The target is 5-hydroxyisourate hydrolase from Agaricomycetes.

Target sequence: MSKSPITCHVLDSSIGRPAEGVAIQLQFFEPAKAEGDPDLFTPFAKGVTNSDGRCLDLLLPHEAKEMLHPGLYKIIFRTKEYFDRSNRESFYPWVEITFDLKNPNEHYHIPLLISPFSFTTYRGS

Starting minibinder sequence: GVDPDRFPIQMTVRVTRDPDNPYIRILDVHAENVVSGQVLLKRAELPLEDPNDGDDELMWKIMMFFHPVVREVMVEMAAMEAERLRRLQ

Modelled complex:
């Protein structure tokens, strides 16, 4: 079965467990079309992490063919709302990771470790 | 003292293969105090049971292994901040 081309995995590193229920949004970069207009990041997909801290279905394969082009993308993790549900004060209002999607046929997996006052992402293999 | 649990940090990690041992992943951590700009660099080694795990399974093992490393970094950077504050008075 084909996976979503963009997936993520969130760990709550303050308790060492998957972060369930983190709302996620994907946006794509649109450069300004006219002088004086701003560059934009436009929302096009959303999801929520499951009990394993994963979001595997942000974008269906047929939607990916229509929507994904090489370019800049942003994934937003609604981490403050997550910490608020367990009555934990937190520093970041949300976490954004911007990445360059050079080949839309590749699989992009975005890891995020969060704690109330810190976050960590990584890349490589 | 500085509370490591309320100390704002941003971390990035580079994960690479050990060129001589397929059962080892090398984690190079860059942690930054987002207020002061102080940086901590740390290296950790993750031993693997199966070097041929699929990408998703390997990613999860890295995240679970890295969780206590994050804690160590938070504690170390909090200590660095406490020392910085002592020097300022």
């Amino acid at each position: 079965m084909s996976k979503s081309p963009i997936t993520c995995h969130v760990l709550d590193s303050s308790i060492g467990r998957p972060a369930e229920g983190v709302a996620i949004q994907l946006q794509f970069f649109e450069p300004a079309k006219a002088e004086g207009d701003p560059d934009l990041f436009t929302p096009f997909a959303k999801g929520v992490t499951n009990s394993d801290g994963r979001c595997l279905d942000l974008l269906l394969p047929h939607e990916a063919k229509e929507m994904l082009h090489p370019g800049l993308y942003k994934i937003i993790f609604r981490t403050k709302e997550y910490f608020d549900r367990s009555n934990r004060e937190s520093f970041y209002p949300w976490v954004e990771i911007t990445f360059d999607l050079k080949n839309p046929n590749e699989h992009y997996h975005i890891p995020l470790l969060i704690s109330p006052f810190s976050f960590t992402t990584y890349r490589g293999s | 003292g500085v509370d490591p649990d309320r100390f704002p940090i941003q971390m990035t990690v580079r994960v690479t293969r050990d060129p001589d041992n397929p059962y080892i992943r090398i984690l190079d951590v860059h942690a930054e105090n987002v207020v002061s700009g102080q940086v901590l660099l740390k290296r950790a080694e993750l031993p693997l049971e199966d070097p041929n795990d699929g990408d998703d399974e390997l990613m999860w093992k890295i995240m679970m292994f890295f969780h206590p490393v994050v804690r160590e970094v938070m504690v170390e950077m909090a200590a660095m901040e406490a020392e910085r504050l002592r020097r300022l008075q």

Every structure and outcome described here is a computational prediction, and none has been measured.

The first round swaps R to E at binder position 6, which is predicted to destabilize the complex. In the parent sequence, this loop arginine forms a salt bridge with target E89 and rests against target F117. The variant cannot be placed reliably, but a glutamate facing E89 would plausibly be repelled.

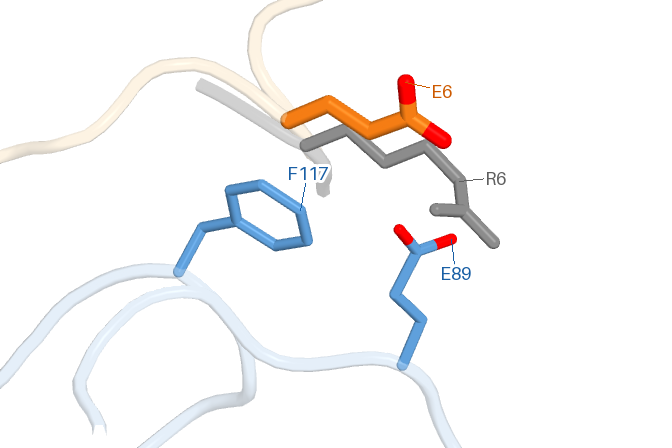
R to E at position 6, with the old side chain in gray, the new one in orange, and target E89 and F117 in blue. Throughout, dashed lines are the polar contacts of just the one model drawn; a bond that most other predictions lack is treated as absent in the text.

Round two combines V to F at position 13 with D to Q at position 56, and comes out behind in the prediction. Binder V13, on the first strand, pairs its backbone with target T121 and R123 and touches Y122, while binder D56, on the first helix, forms a salt bridge with target K3. The variant has no dependable docked model, and neither swap can be blamed alone.

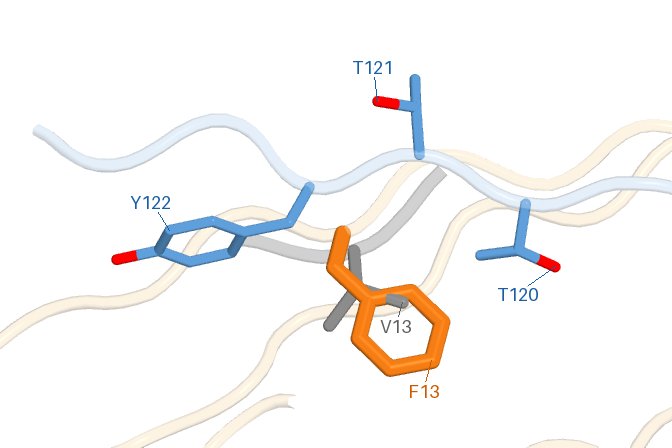
V to F at position 13, with target T120, T121 and Y122.

In round three, I to Q at position 9 is predicted to bind far better, and becomes the parent sequence. This strand residue keeps its backbone hydrogen bonds to target Y92 and F117, exchanging the one to F119 for one to S118. Elsewhere, binder P8, T12 and D56 gain contacts with target F117, T121 and H107, respectively, while some contacts with target Y122 disappear. Removing a side chain that branches next to the backbone may let the strand settle differently.

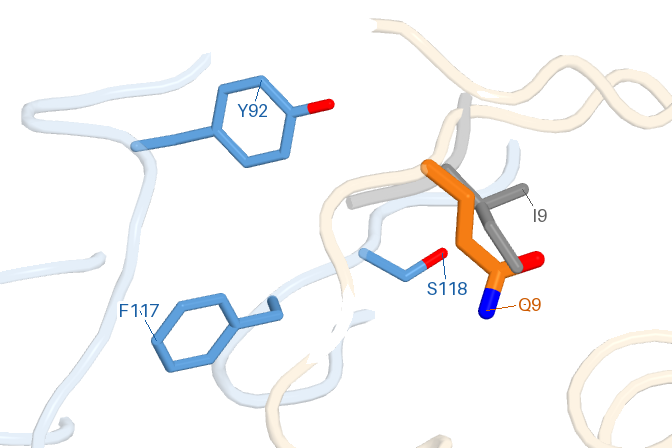
I to Q at position 9, with target Y92, F117 and S118.

Round four pairs D to T at position 56 with H to F at position 67, and falls far behind in the prediction. In the parent's helix, D56 hydrogen-bonds to target H107, and H67 lies against target L11, S13 and L113. The variant's placement is uncertain, and the two effects cannot be separated.

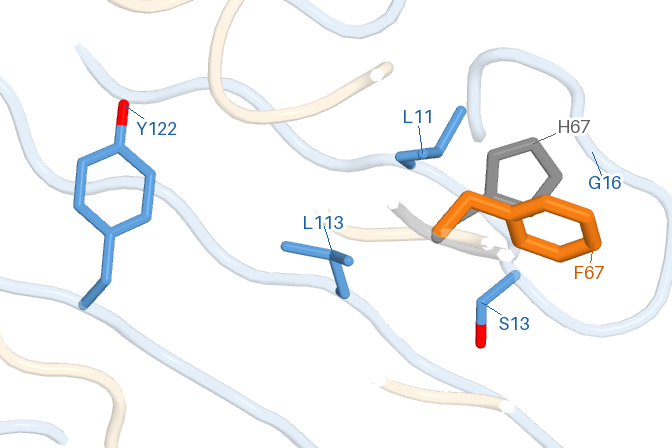
H to F at position 67, with target L11, S13 and L113.

Round five, M to D at position 59, is predicted to destabilize the complex greatly. This helix position trades packing against target P111 and Y122 for hydrogen bonds to H9, H109 and Y122 and a salt bridge with R54. The new bonds look favorable, but here they may not repay the lost packing and the cost of stripping water from a charge.

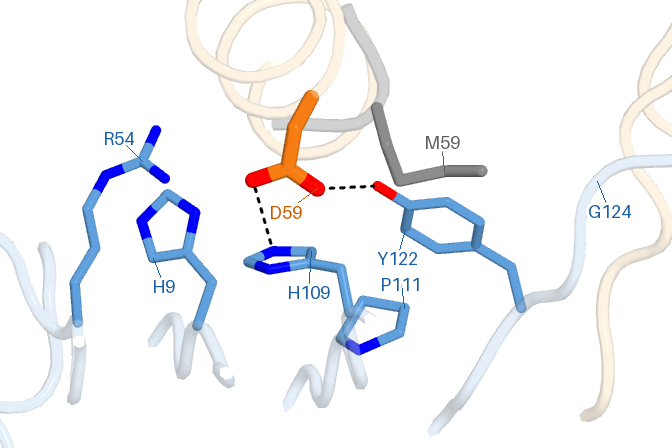
M to D at position 59, with target H9, R54, H109, P111 and Y122.

With D to H at position 56, the design of round six is predicted to bind much worse. Histidine retains the hydrogen bond to target H107 and adds packing against it, while contacts shift along the helix. These changes do not clearly explain the drop, though losing a negative charge near target K3 and R54 may matter.

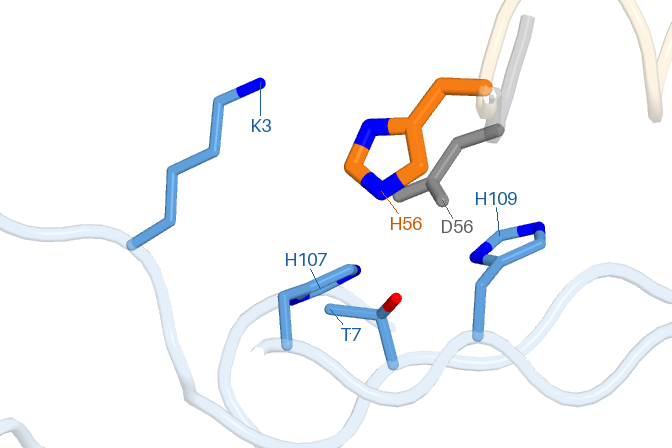
D to H at position 56, with target K3, H107 and H109.

Round seven swaps H to S at position 67 and comes out far behind in the prediction. Where histidine covers target L11, S13 and L113, serine only grazes L11 and S13. It is probably too small to fill this part of the interface.

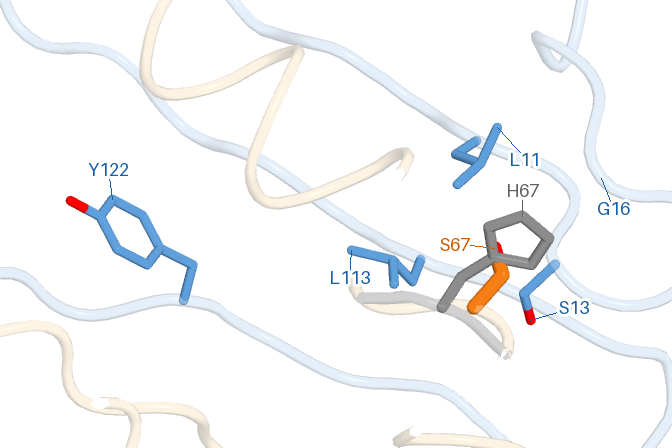
H to S at position 67, with target L11, S13 and L113.

In round eight, V to N at position 13 is predicted to destabilize the complex severely. Valine supplies backbone pairing and a nonpolar surface for target Y122. No trustworthy arrangement emerges with asparagine, which is polar and less inclined to form strands, so both roles may suffer.

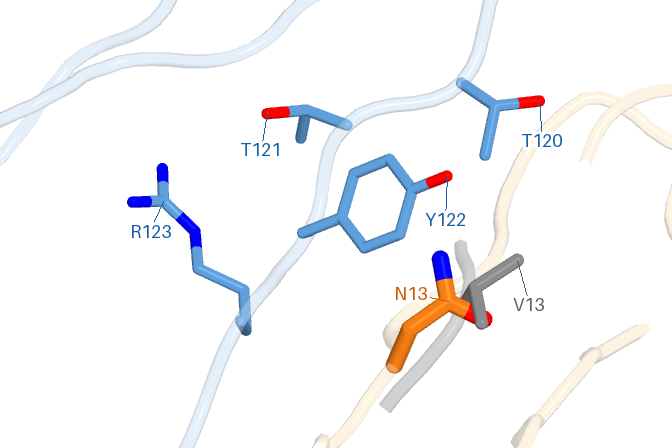
V to N at position 13, with target T121, Y122 and R123.

Round nine changes P to G at position 8, and predicted binding is far worse. The loop proline sits against target F91 and F117. The variant cannot be docked with confidence, but glycine presumably removes that packing and loosens the approach to the strand.

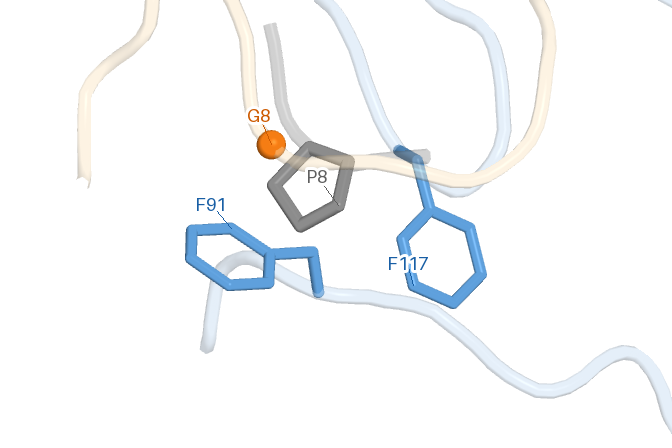
P to G at position 8, with target F91 and F117.

Round ten introduces F to L at position 66 and V to I at position 70, which together are predicted to stabilize the complex. In the binder's helix, F66 only brushes target Y122, whereas L66 packs against both L113 and Y122. Binder I70 keeps valine's contact with target L113 and also reaches T120. The pair seems to fit this largely nonpolar patch more closely, and both swaps enter the parent sequence.

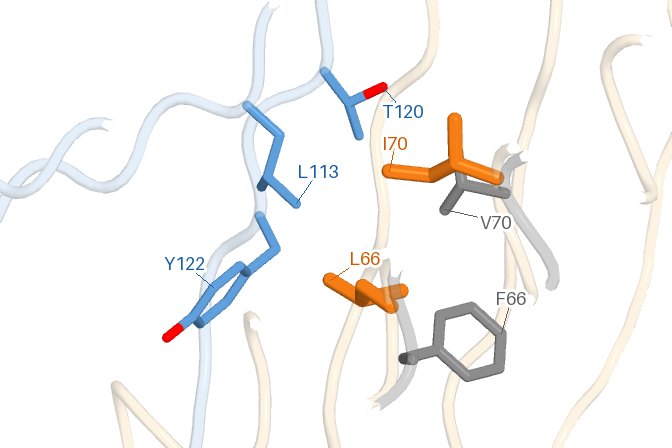
F to L at position 66 and V to I at position 70, with target L113, T120 and Y122.

M to I at position 11, in round eleven, comes out far behind in the prediction. Both side chains touch target T120, but isoleucine loses the backbone hydrogen bonds to F119 and T121, and binder Q10 no longer rests on target F119. Branching close to the backbone may push the paired strands apart here.

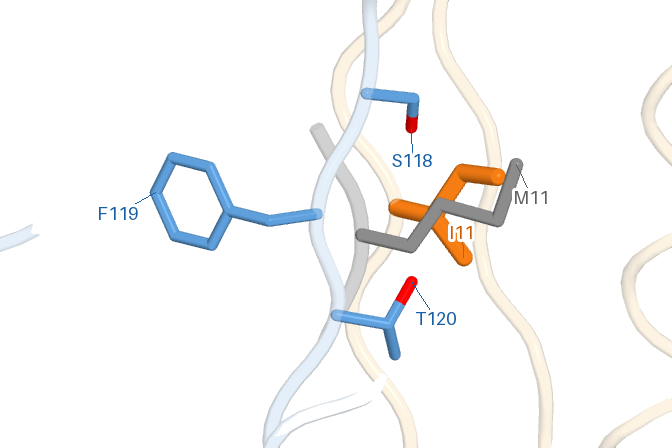
M to I at position 11, with target S118, F119 and T120.

Round twelve repeats M to D at position 59, which is now predicted to bind better and is carried forward. Methionine's packing against target H9, H109 and P111 gives way to much the same polar network as in round five, while a backbone hydrogen bond to target Y122 persists. The two parents differ only at positions 66 and 70, so the repacked helix may seat aspartate more favorably. A swap's value can thus reverse with its background.

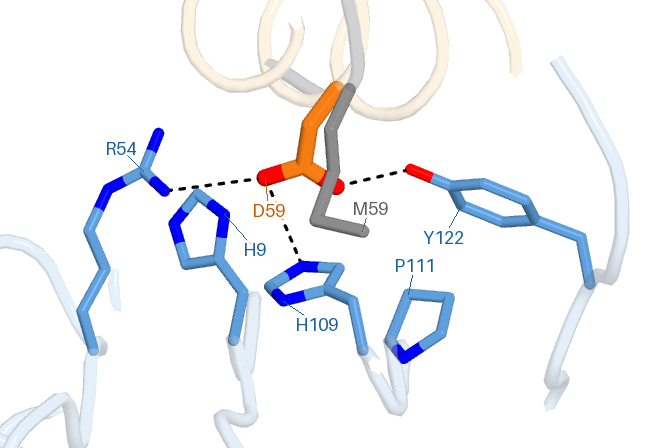
M to D at position 59, with target H9, R54, H109 and Y122.

Round thirteen makes two swaps, F to L at position 7 and R to D at position 14, and comes out ahead in the prediction. Either loop residue at position 7 makes only glancing contact with target F117. On the binder's strand, R14 puts a positive charge near target R123, whereas D14 forms a salt bridge with it. That reversal is chemically favorable, although its contribution is not isolated. Both swaps join the parent sequence.

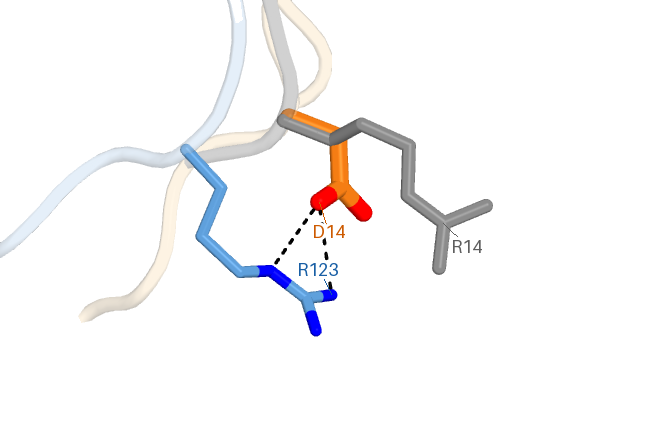
R to D at position 14, with target R123.

In round fourteen, Q to L at position 9 leaves predicted binding about the same, so glutamine stays. Leucine adds packing against target S118 and a backbone bond to F119, but binder P8 loses its contact with target F117, and binder H67 loses a hydrogen bond to target S13. The tie suggests that the gain in round three owes more to removing isoleucine than to adding a polar group.

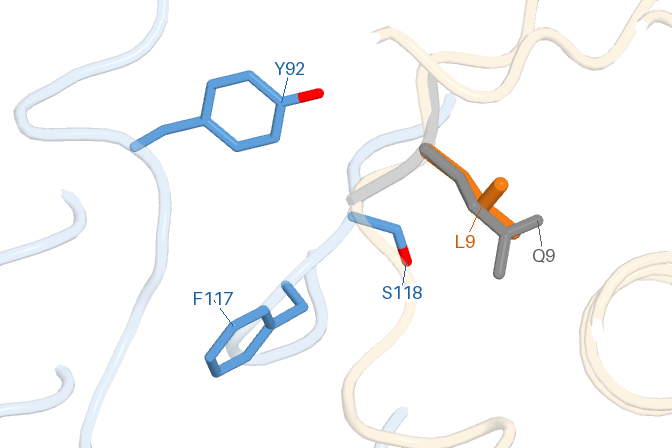
Q to L at position 9, with target Y92, F117 and S118.

Round fifteen couples Q to L at position 9 with D to P at position 53, and comes out level in the prediction. Leucine behaves as before, and loop position 53 makes no lasting contact with the target as either residue. Neither swap is kept.

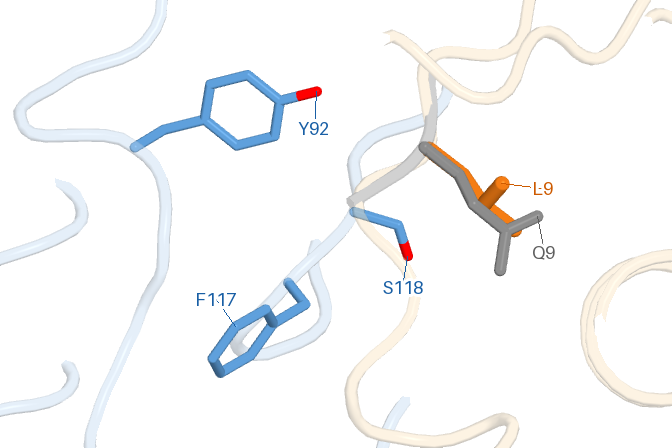
Q to L at position 9, beside target Y92, F117 and S118.

Round sixteen swaps D to N at position 59, with essentially no predicted change in stability. Asparagine keeps the hydrogen bonds to target Y122 and the packing against H109, but gives up the bonds to H9 and H109 and the salt bridge with R54. The charge therefore appears dispensable, perhaps offset by packing gained elsewhere. The parent sequence retains aspartate.

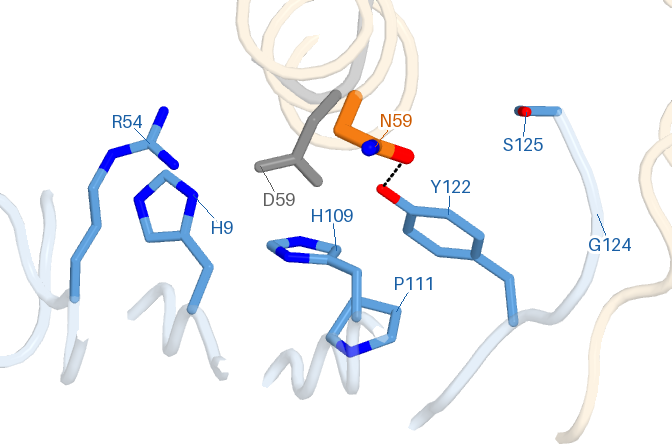
D to N at position 59, with target H9, R54, H109 and Y122.

The best design of the series is that of round thirteen, which carries L7, Q9, D14, D59, L66 and I70. Its interface is modelled with confidence, and it is predicted to bind far better than the starting design.

Final sequence: GVDPDRLPQQMTVDVTRDPDNPYIRILDVHAENVVSGQVLLKRAELPLEDPNDGDDELDWKIMMFLHPVIREVMVEMAAMEAERLRRLQ

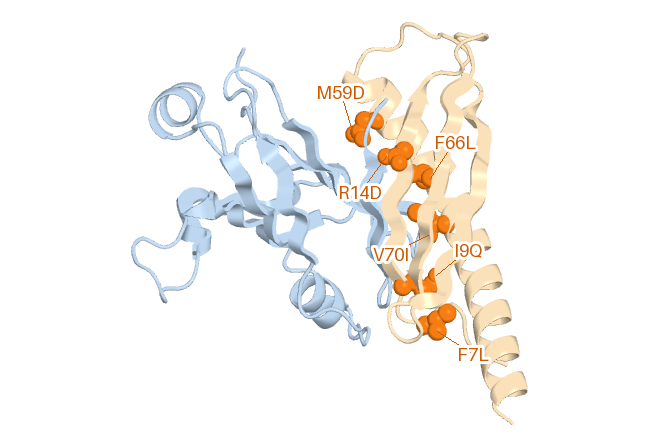
The final complex, with the target in pale blue, the binder in pale orange, and side chains that differ from the start as orange spheres.

The predictions favor a binder whose strand, through positions 9, 11, 13 and 15, pairs with the target's backbone from F117 to R123. On the binder, they prefer glutamine or leucine at 9 and methionine at 11, with isoleucine disfavored at both, and valine over asparagine at 13. The preceding loop does best with P8 against target F91 and F117. Complementary charges also appear useful: binder R6 opposite target E89 and, less certainly, binder D14 opposite target R123.

Along the binder's helix, W60 and M63, which are never varied, cover the surface around target H9 and L11, and the aliphatic pair L66 and I70 is favored over target L113. With that pair present, position 59 suits aspartate or asparagine, hydrogen-bonded to target Y122. The predictions argue against aspartate at 59 without that pair, and against glutamate at 6, glycine at 8, histidine in place of D56, and shrinking H67 to serine.